# Minibinder substitutions against an Anaerococcus XRE-family regulator

A lone tyrosine supplies the only aromatic ring in a largely polar site on the target, an XRE-family transcriptional regulator from Anaerococcus. It sits in a loop just past a helix that presents two arginines, a glutamine and a leucine to a helical, 72-residue minibinder.

Target sequence: MTTIIVKRKEDLLRLVNNLSSLRKEKGMNQTELGEKVGVSRQTISLIERGDYNPSIVVALSLARVFEVKVEDIFILEEINE

Starting binder sequence: GPEEIFEKYANSDLDTLFDVFLKFYDDGDADMAERTANLMIERFGTNKPPYFEVYQIMKMVIERKRAEQAAQ

This is the structural model for those sequences.
């Protein structure tokens, strides 16, 4: 029995972000940013790629680092074909 | 091919192996992505939070990729 309740095809919301642009604008590498928010460089890479959604603590920490709102970094997008 | 790429970089540092993992993941080769992630754990261990956290995330990402491919 496969549970697929987390798979929401046509109405899925996904998280997109501009974290890489913000980080580069501040002259920071992924390692430096990861140290500031308590995650590895690899985790920052996965977040920036959109492959991993950060915890709320990490998202709020990122917003604090860049002195912006969470919504200025992370945007919910509807997945509609 | 994929085996040749894997063998070429098998003794590389963590950052390089992570990039190899991402290449296989982006290519849709979930088996080689998982093999690369397992090599990273074997060589670098999971006894410190950053490495253990990264492995858990990579497993989750690989499982998601496999599920997407199975649904297509």
């Amino acid at each position: 029995m496969t549970t697929i309740i987390v798979k929401r095809k046509e109405d899925l919301l996904r998280l997109v972000n501009n974290l890489s642009s913000l980080r580069k604008e501040k002259g920071m590498n992924q390692t430096e940013l990861g140290e500031k928010v308590g995650v590895s460089r690899q985790t920052i890479s996965l977040i920036e790629r959109g492959d991993y959604n950060p915890s709320i603590v990490v998202a709020l920490s990122l917003a604090r680092v860049f002195e912006v709102k969470v919504e200025d970094i992370f945007i919910l997008e509807e997945i509609n074909e | 091919g994929p085996e040749e790429i894997f063998e070429k970089y098998a003794n590389s540092d963590l950052d390089t192996l992570f990039d190899v993992f991402l290449k296989f993941y982006d290519d849709g080769d979930a088996d080689m992505a998982e093999r690369t992630a397992n090599l990273m754990i074997e060589r670098f261990g999971t006894n410190k939070p950053p490495y253990f956290e990264v492995y858990q995330i990579m497993k989750m990402v690989i499982e998601r990729k496999r599920a997407e491919q199975a649904a297509q």

All structures and binding effects here are computed, and confirming them would take experiments.

At the start, binder helix 2 runs along the target from R41 to D51, while helix 4 reaches from target S40 to Y52. Each mutant is made from, and compared with, the parent sequence, meaning the best design up to that point. Substitutions are always in the binder.

## A71Q

A71, at the end of helix 4, has no lasting contact with the target. Under A71Q, the interface is predicted to become neither stronger nor weaker. The glutamine also stays unengaged, which probably explains the indifference, and it is not kept.

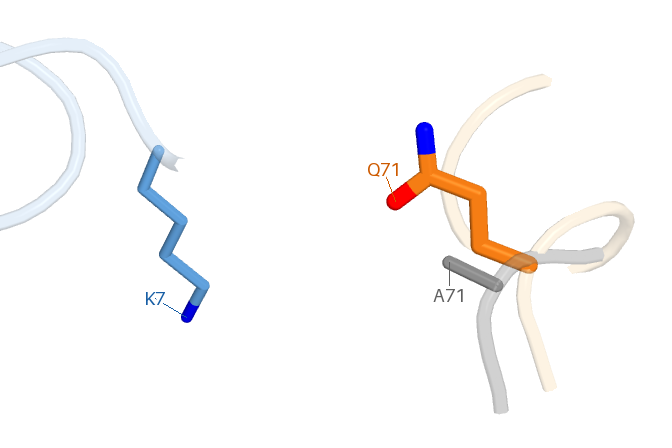
A71Q is shown with the old side chain in gray, the new one in orange and target K7 in blue. Each close-up shows one of several predicted models, with close polar atoms joined by dashes; only those that persist from model to model count as bonds in the text.

## N47Q and P50A

N47 in helix 3 makes no steady contact, while P50 in helix 4 rests against target S40. Should N47Q and P50A be made, recognition of the target is expected to improve greatly, and this mutant becomes the parent sequence.

Q47 remains off the interface and A50 still meets target S40. Binder R64 stops packing against target D51 but keeps its hydrogen bond to that residue's backbone. These contacts do not explain the gain. Replacing the rigid proline may let helix 4 settle better, but neither substitution is tested alone.

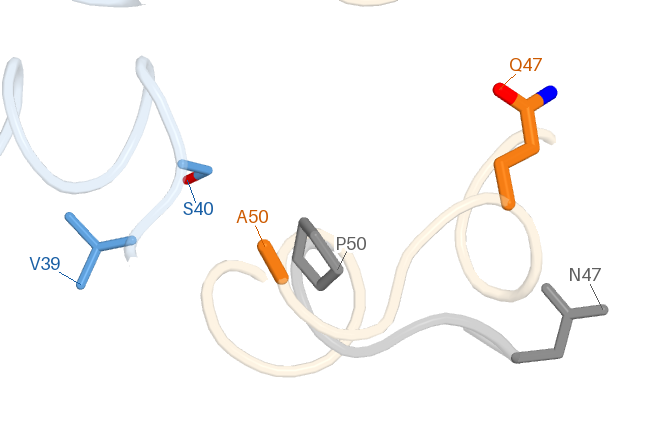
P50A and N47Q are shown with target V39 and S40.

## D26L

D26 in helix 2 forms a salt bridge with target R49. Modelled binding by the D26L mutant trails far behind that of the parent sequence. The leucine lies against R49, and binder Y25 gains a hydrogen bond to target D51. Leucine resembles aspartate in shape but has no charge, so the lost ion pair is the likely cause.

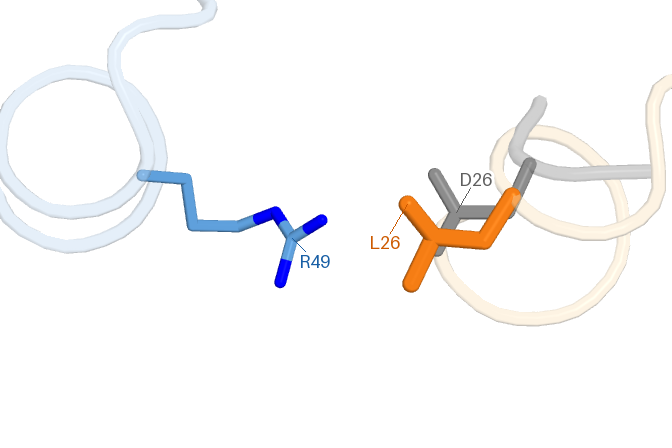
D26L is shown with target R49.

## D15E

D15 in helix 2 makes a salt bridge with target R41 and a hydrogen bond to target Q42. After D15E, computed binding is worse than that of the parent sequence. Glutamate keeps both interactions and also leans on R41, but binder A50 loses touch with target S40. The extra methylene may nudge the binder out of register, suggesting that length matters as well as charge.

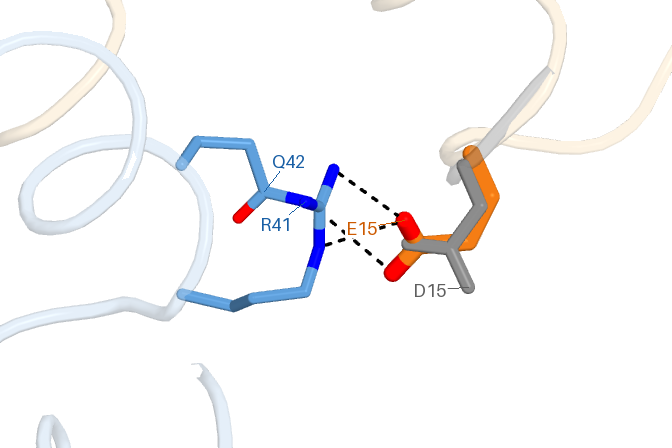
D15E is shown with target R41 and Q42.

## F18L

F18 in helix 2 lays its ring across target Q42, S45 and L46. With F18L, the binder likely ranks far below the parent sequence in predicted binding. The mutant cannot be placed reliably on the target, so its contacts are unknown. Leucine is still hydrophobic, which suggests that this patch needs the broad, flat face of a ring.

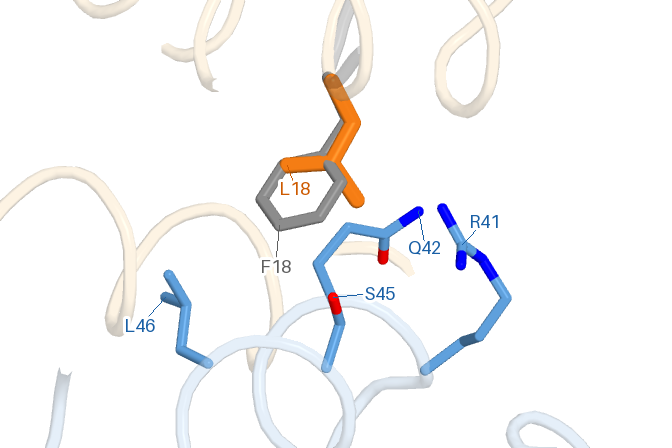
F18L is overlaid on the parent's pose, with target R41, Q42, S45 and L46.

## D26W and I57M

D26 pairs with target R49, and I57 in helix 4 sits against target T43 and Y52. Together, D26W and I57M are predicted to render the binder far less potent at binding the target. No trustworthy bound arrangement emerges. Losing the charge at position 26 could be enough, as D26L suggests, so the effect of the more flexible methionine remains open.

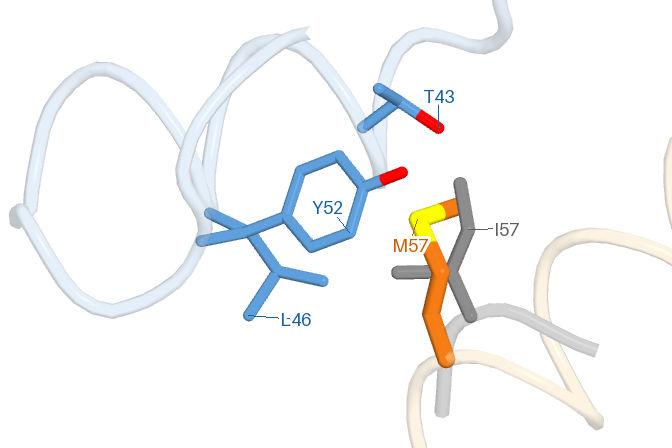
I57M is shown with target T43, L46 and Y52.

## F18N and R64V

F18 covers target Q42, S45 and L46, while R64 in helix 4 hydrogen-bonds to the backbone of target D51. Under F18N and R64V, the modelled interface becomes much weaker, and the binder's position is uncertain. Asparagine lacks the ring's surface, and a valine side chain cannot donate a hydrogen bond. Either loss could contribute.

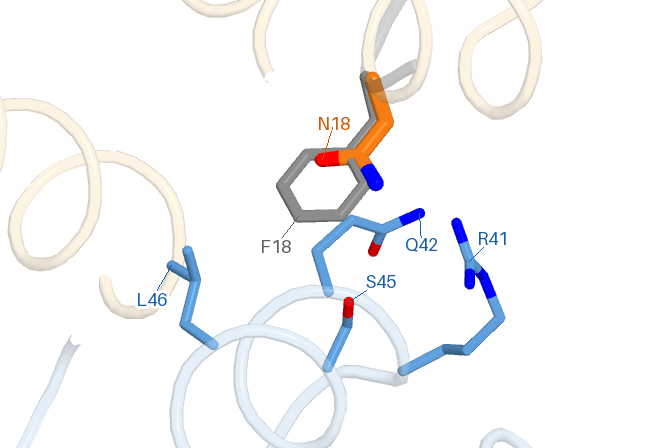
F18N is overlaid on the parent's pose, with target R41, Q42, S45 and L46.

## A30L and V54A

A30 in helix 3 lies off the interface, and V54 in helix 4 touches target Q42 and T43. With A30L and V54A made, predicted recognition of the target improves, and both pass into the parent sequence.

L30 makes no steady contact, and A54 only grazes target S40, Q42 and T43. A smaller side chain may let helix 4 fit more comfortably against this polar patch, or leucine may firm up the binder's fold. The two effects cannot be separated.

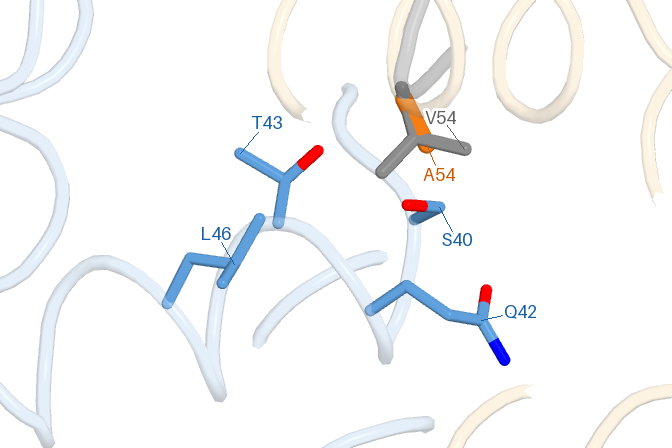
V54A is shown with target S40, Q42, T43 and L46.

## D15S and I57L

D15 engages target R41 and Q42, and I57 meets target T43 and Y52. Computed binding by the mutant carrying D15S and I57L falls far short of the parent's, with no dependable placement on the target. Serine cannot form the salt bridge, and leucine branches at a different point from isoleucine, so both helices may lose some fit.

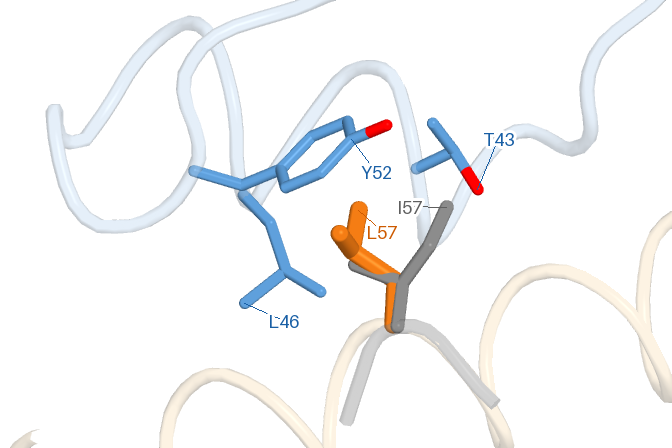
I57L is overlaid on the parent's pose, with target T43, L46 and Y52.

## D15W and F18S

D15 and F18 lie a turn apart, together contacting target R41, Q42, S45 and L46. After D15W and F18S, expected binding is far worse than that of the parent sequence. The complex is too uncertain to interpret. Plausibly, a bulky neutral group is a poor partner for target R41, while serine leaves target L46 uncovered.

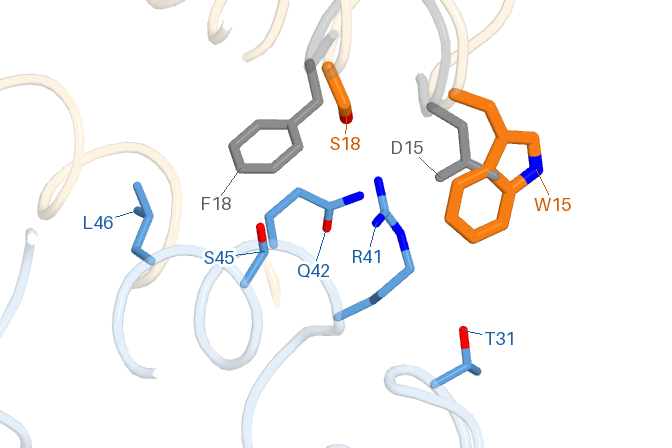
F18S and D15W are overlaid on the parent's pose, with target T31, R41, Q42, S45 and L46.

## L22Q and A50L

L22 in helix 2 lies along target R49, and A50 sits against target S40. With L22Q and A50L, the binder is predicted to rank below the parent sequence.

Q22 stays against R49 and adds a hydrogen bond to it. L50 spreads over target G38, V39 and S40, while binder L14 loses its contact with target Q42. Added contacts need not help: the hydrogen bond may not repay the cost of stripping water from glutamine, or the larger leucine may tilt the binder.

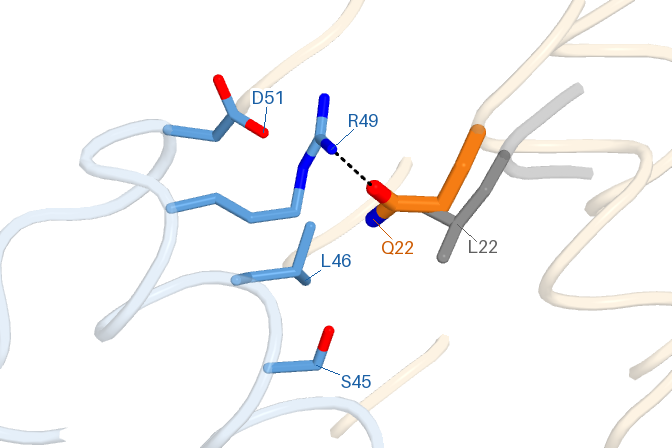
L22Q is shown with target S45, L46, R49 and D51.

## D15Q and F18Q

D15 bonds to target R41 and Q42, and F18 spans target Q42, S45 and L46. D15Q and F18Q leave the binder with a far lower computed affinity, and no convincing complex results. Glutamine can form hydrogen bonds but offers neither a negative charge nor an aromatic face, which probably accounts for the drop.

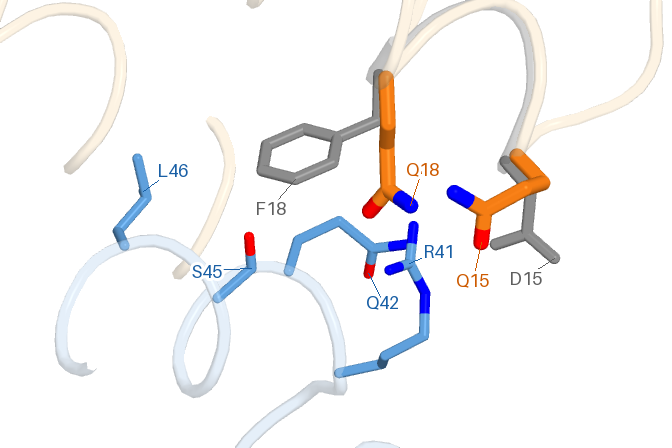
F18Q and D15Q are overlaid on the parent's pose, with target R41, Q42, S45 and L46.

## D15S and M60Q

D15 holds target R41 and Q42, while M60 in helix 4 leans on target Y52. Under D15S and M60Q, the interface is expected to become much weaker, and the binding geometry is unresolved. Both mutants containing D15S fare badly, which points toward the lost salt bridge, though neither isolates it. A polar amide may also suit the tyrosine ring less well than methionine.

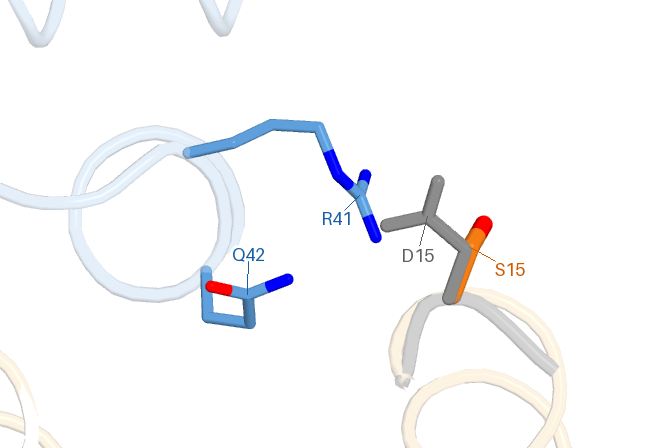
D15S is overlaid on the parent's pose, with target R41 and Q42.

## F21A

F21 in helix 2 only brushes target L46. Should F21A be made, modelled recognition of the target deteriorates sharply.

A21 has no steady target contact. Elsewhere, binder D19 gains a salt bridge with target R41 and binder I57 meets target L46, while binder Y25 comes away from target D51. This rearrangement suggests that the ring props up the binding face, so a residue with little direct contact can still matter.

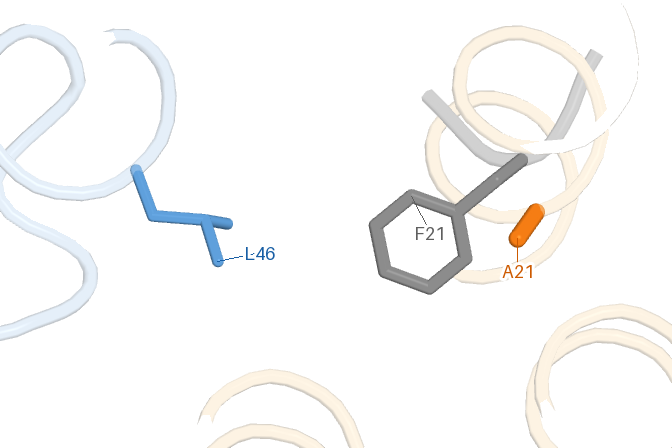
F21A is shown with target L46.

## F18Y and M60I

F18 rests on target Q42, S45 and L46, and M60 on target Y52. Predicted binding by the mutant with F18Y and M60I resembles that of the parent sequence, so neither substitution is kept.

Y18 stays against target Q42 and S45, adding hydrogen bonds to the Q42 backbone and to S45, but no longer covers L46. I60 makes no lasting contact. Keeping a ring at position 18 seems to preserve the fit, though a gain at one position could mask a loss at the other.

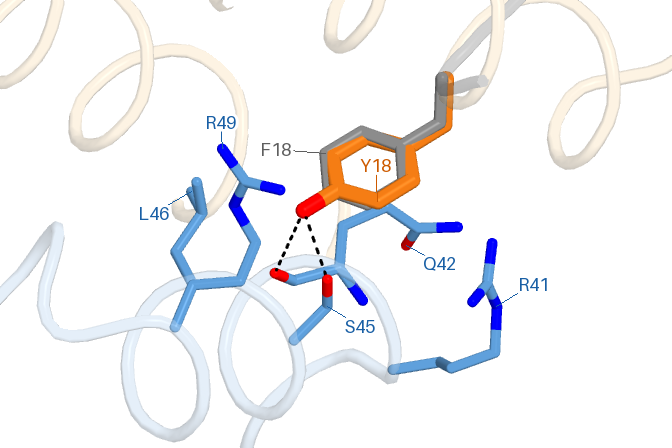
F18Y is shown with target R41, Q42, S45, L46 and R49.

## I41L

Binder I41 in helix 3 has no steady contact with the target. After I41L, computed binding is better than that of the parent sequence, and the substitution is kept. The leucine is also off the interface, so contacts do not explain the gain. It may adjust how the binder's own helices fit together.

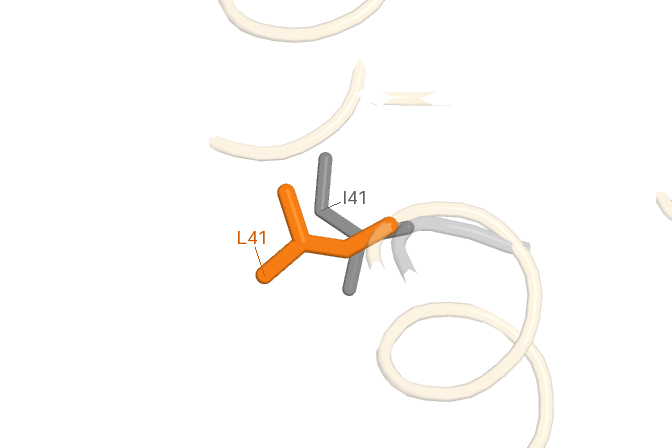
I41L is shown with no target residue close enough to draw.

## The resulting design

The best design carries A30L, I41L, N47Q, P50A and V54A. It is predicted to bind far better than the starting sequence, and its interface is modelled with confidence.

Final binder sequence: GPEEIFEKYANSDLDTLFDVFLKFYDDGDLDMAERTANLMLERFGTQKPAYFEAYQIMKMVIERKRAEQAAQ

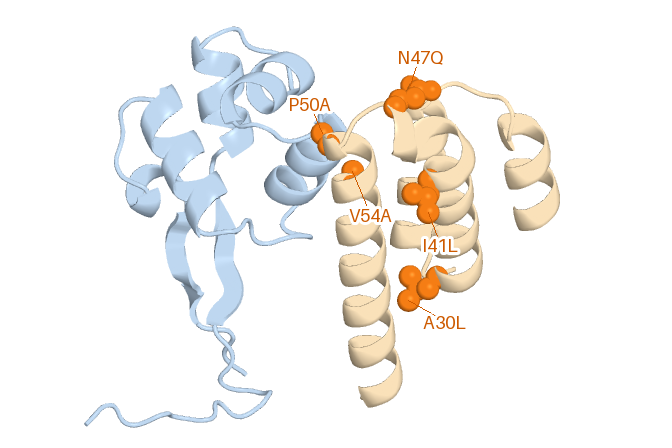
The whole final complex is shown with the target in pale blue, the binder in pale orange and the side chains that differ from the start as orange spheres.

## What this target wants from a binder

On helix 2, the predictions favor an aromatic ring flanked by acids: D15 for target R41 and Q42, F18 across target Q42, S45 and L46, and D26 for target R49. Tyrosine appears acceptable at position 18, at least alongside M60I. Binder L14, L22 and Y25 add packing against target Q42, R49 and D51 respectively, and F21 seems to support this face.

On helix 4, the favored design has A50 and Y51 at the target loop around S40, I57 against target T43 and Y52, M60 against Y52, and V61 against target D51. Small side chains are favored at positions 50 and 54, although each alanine arrives with a second substitution. Positions off the interface also deserve attention, as I41L shows.

The predictions argue against a non-aromatic residue at position 18, removing the charge at 26, lengthening the aspartate at 15, or cutting F21 down to alanine. Neutral residues at 15, replacements for I57, and glutamine at 22 with leucine at 50 also look unfavorable, though that evidence comes only from paired substitutions.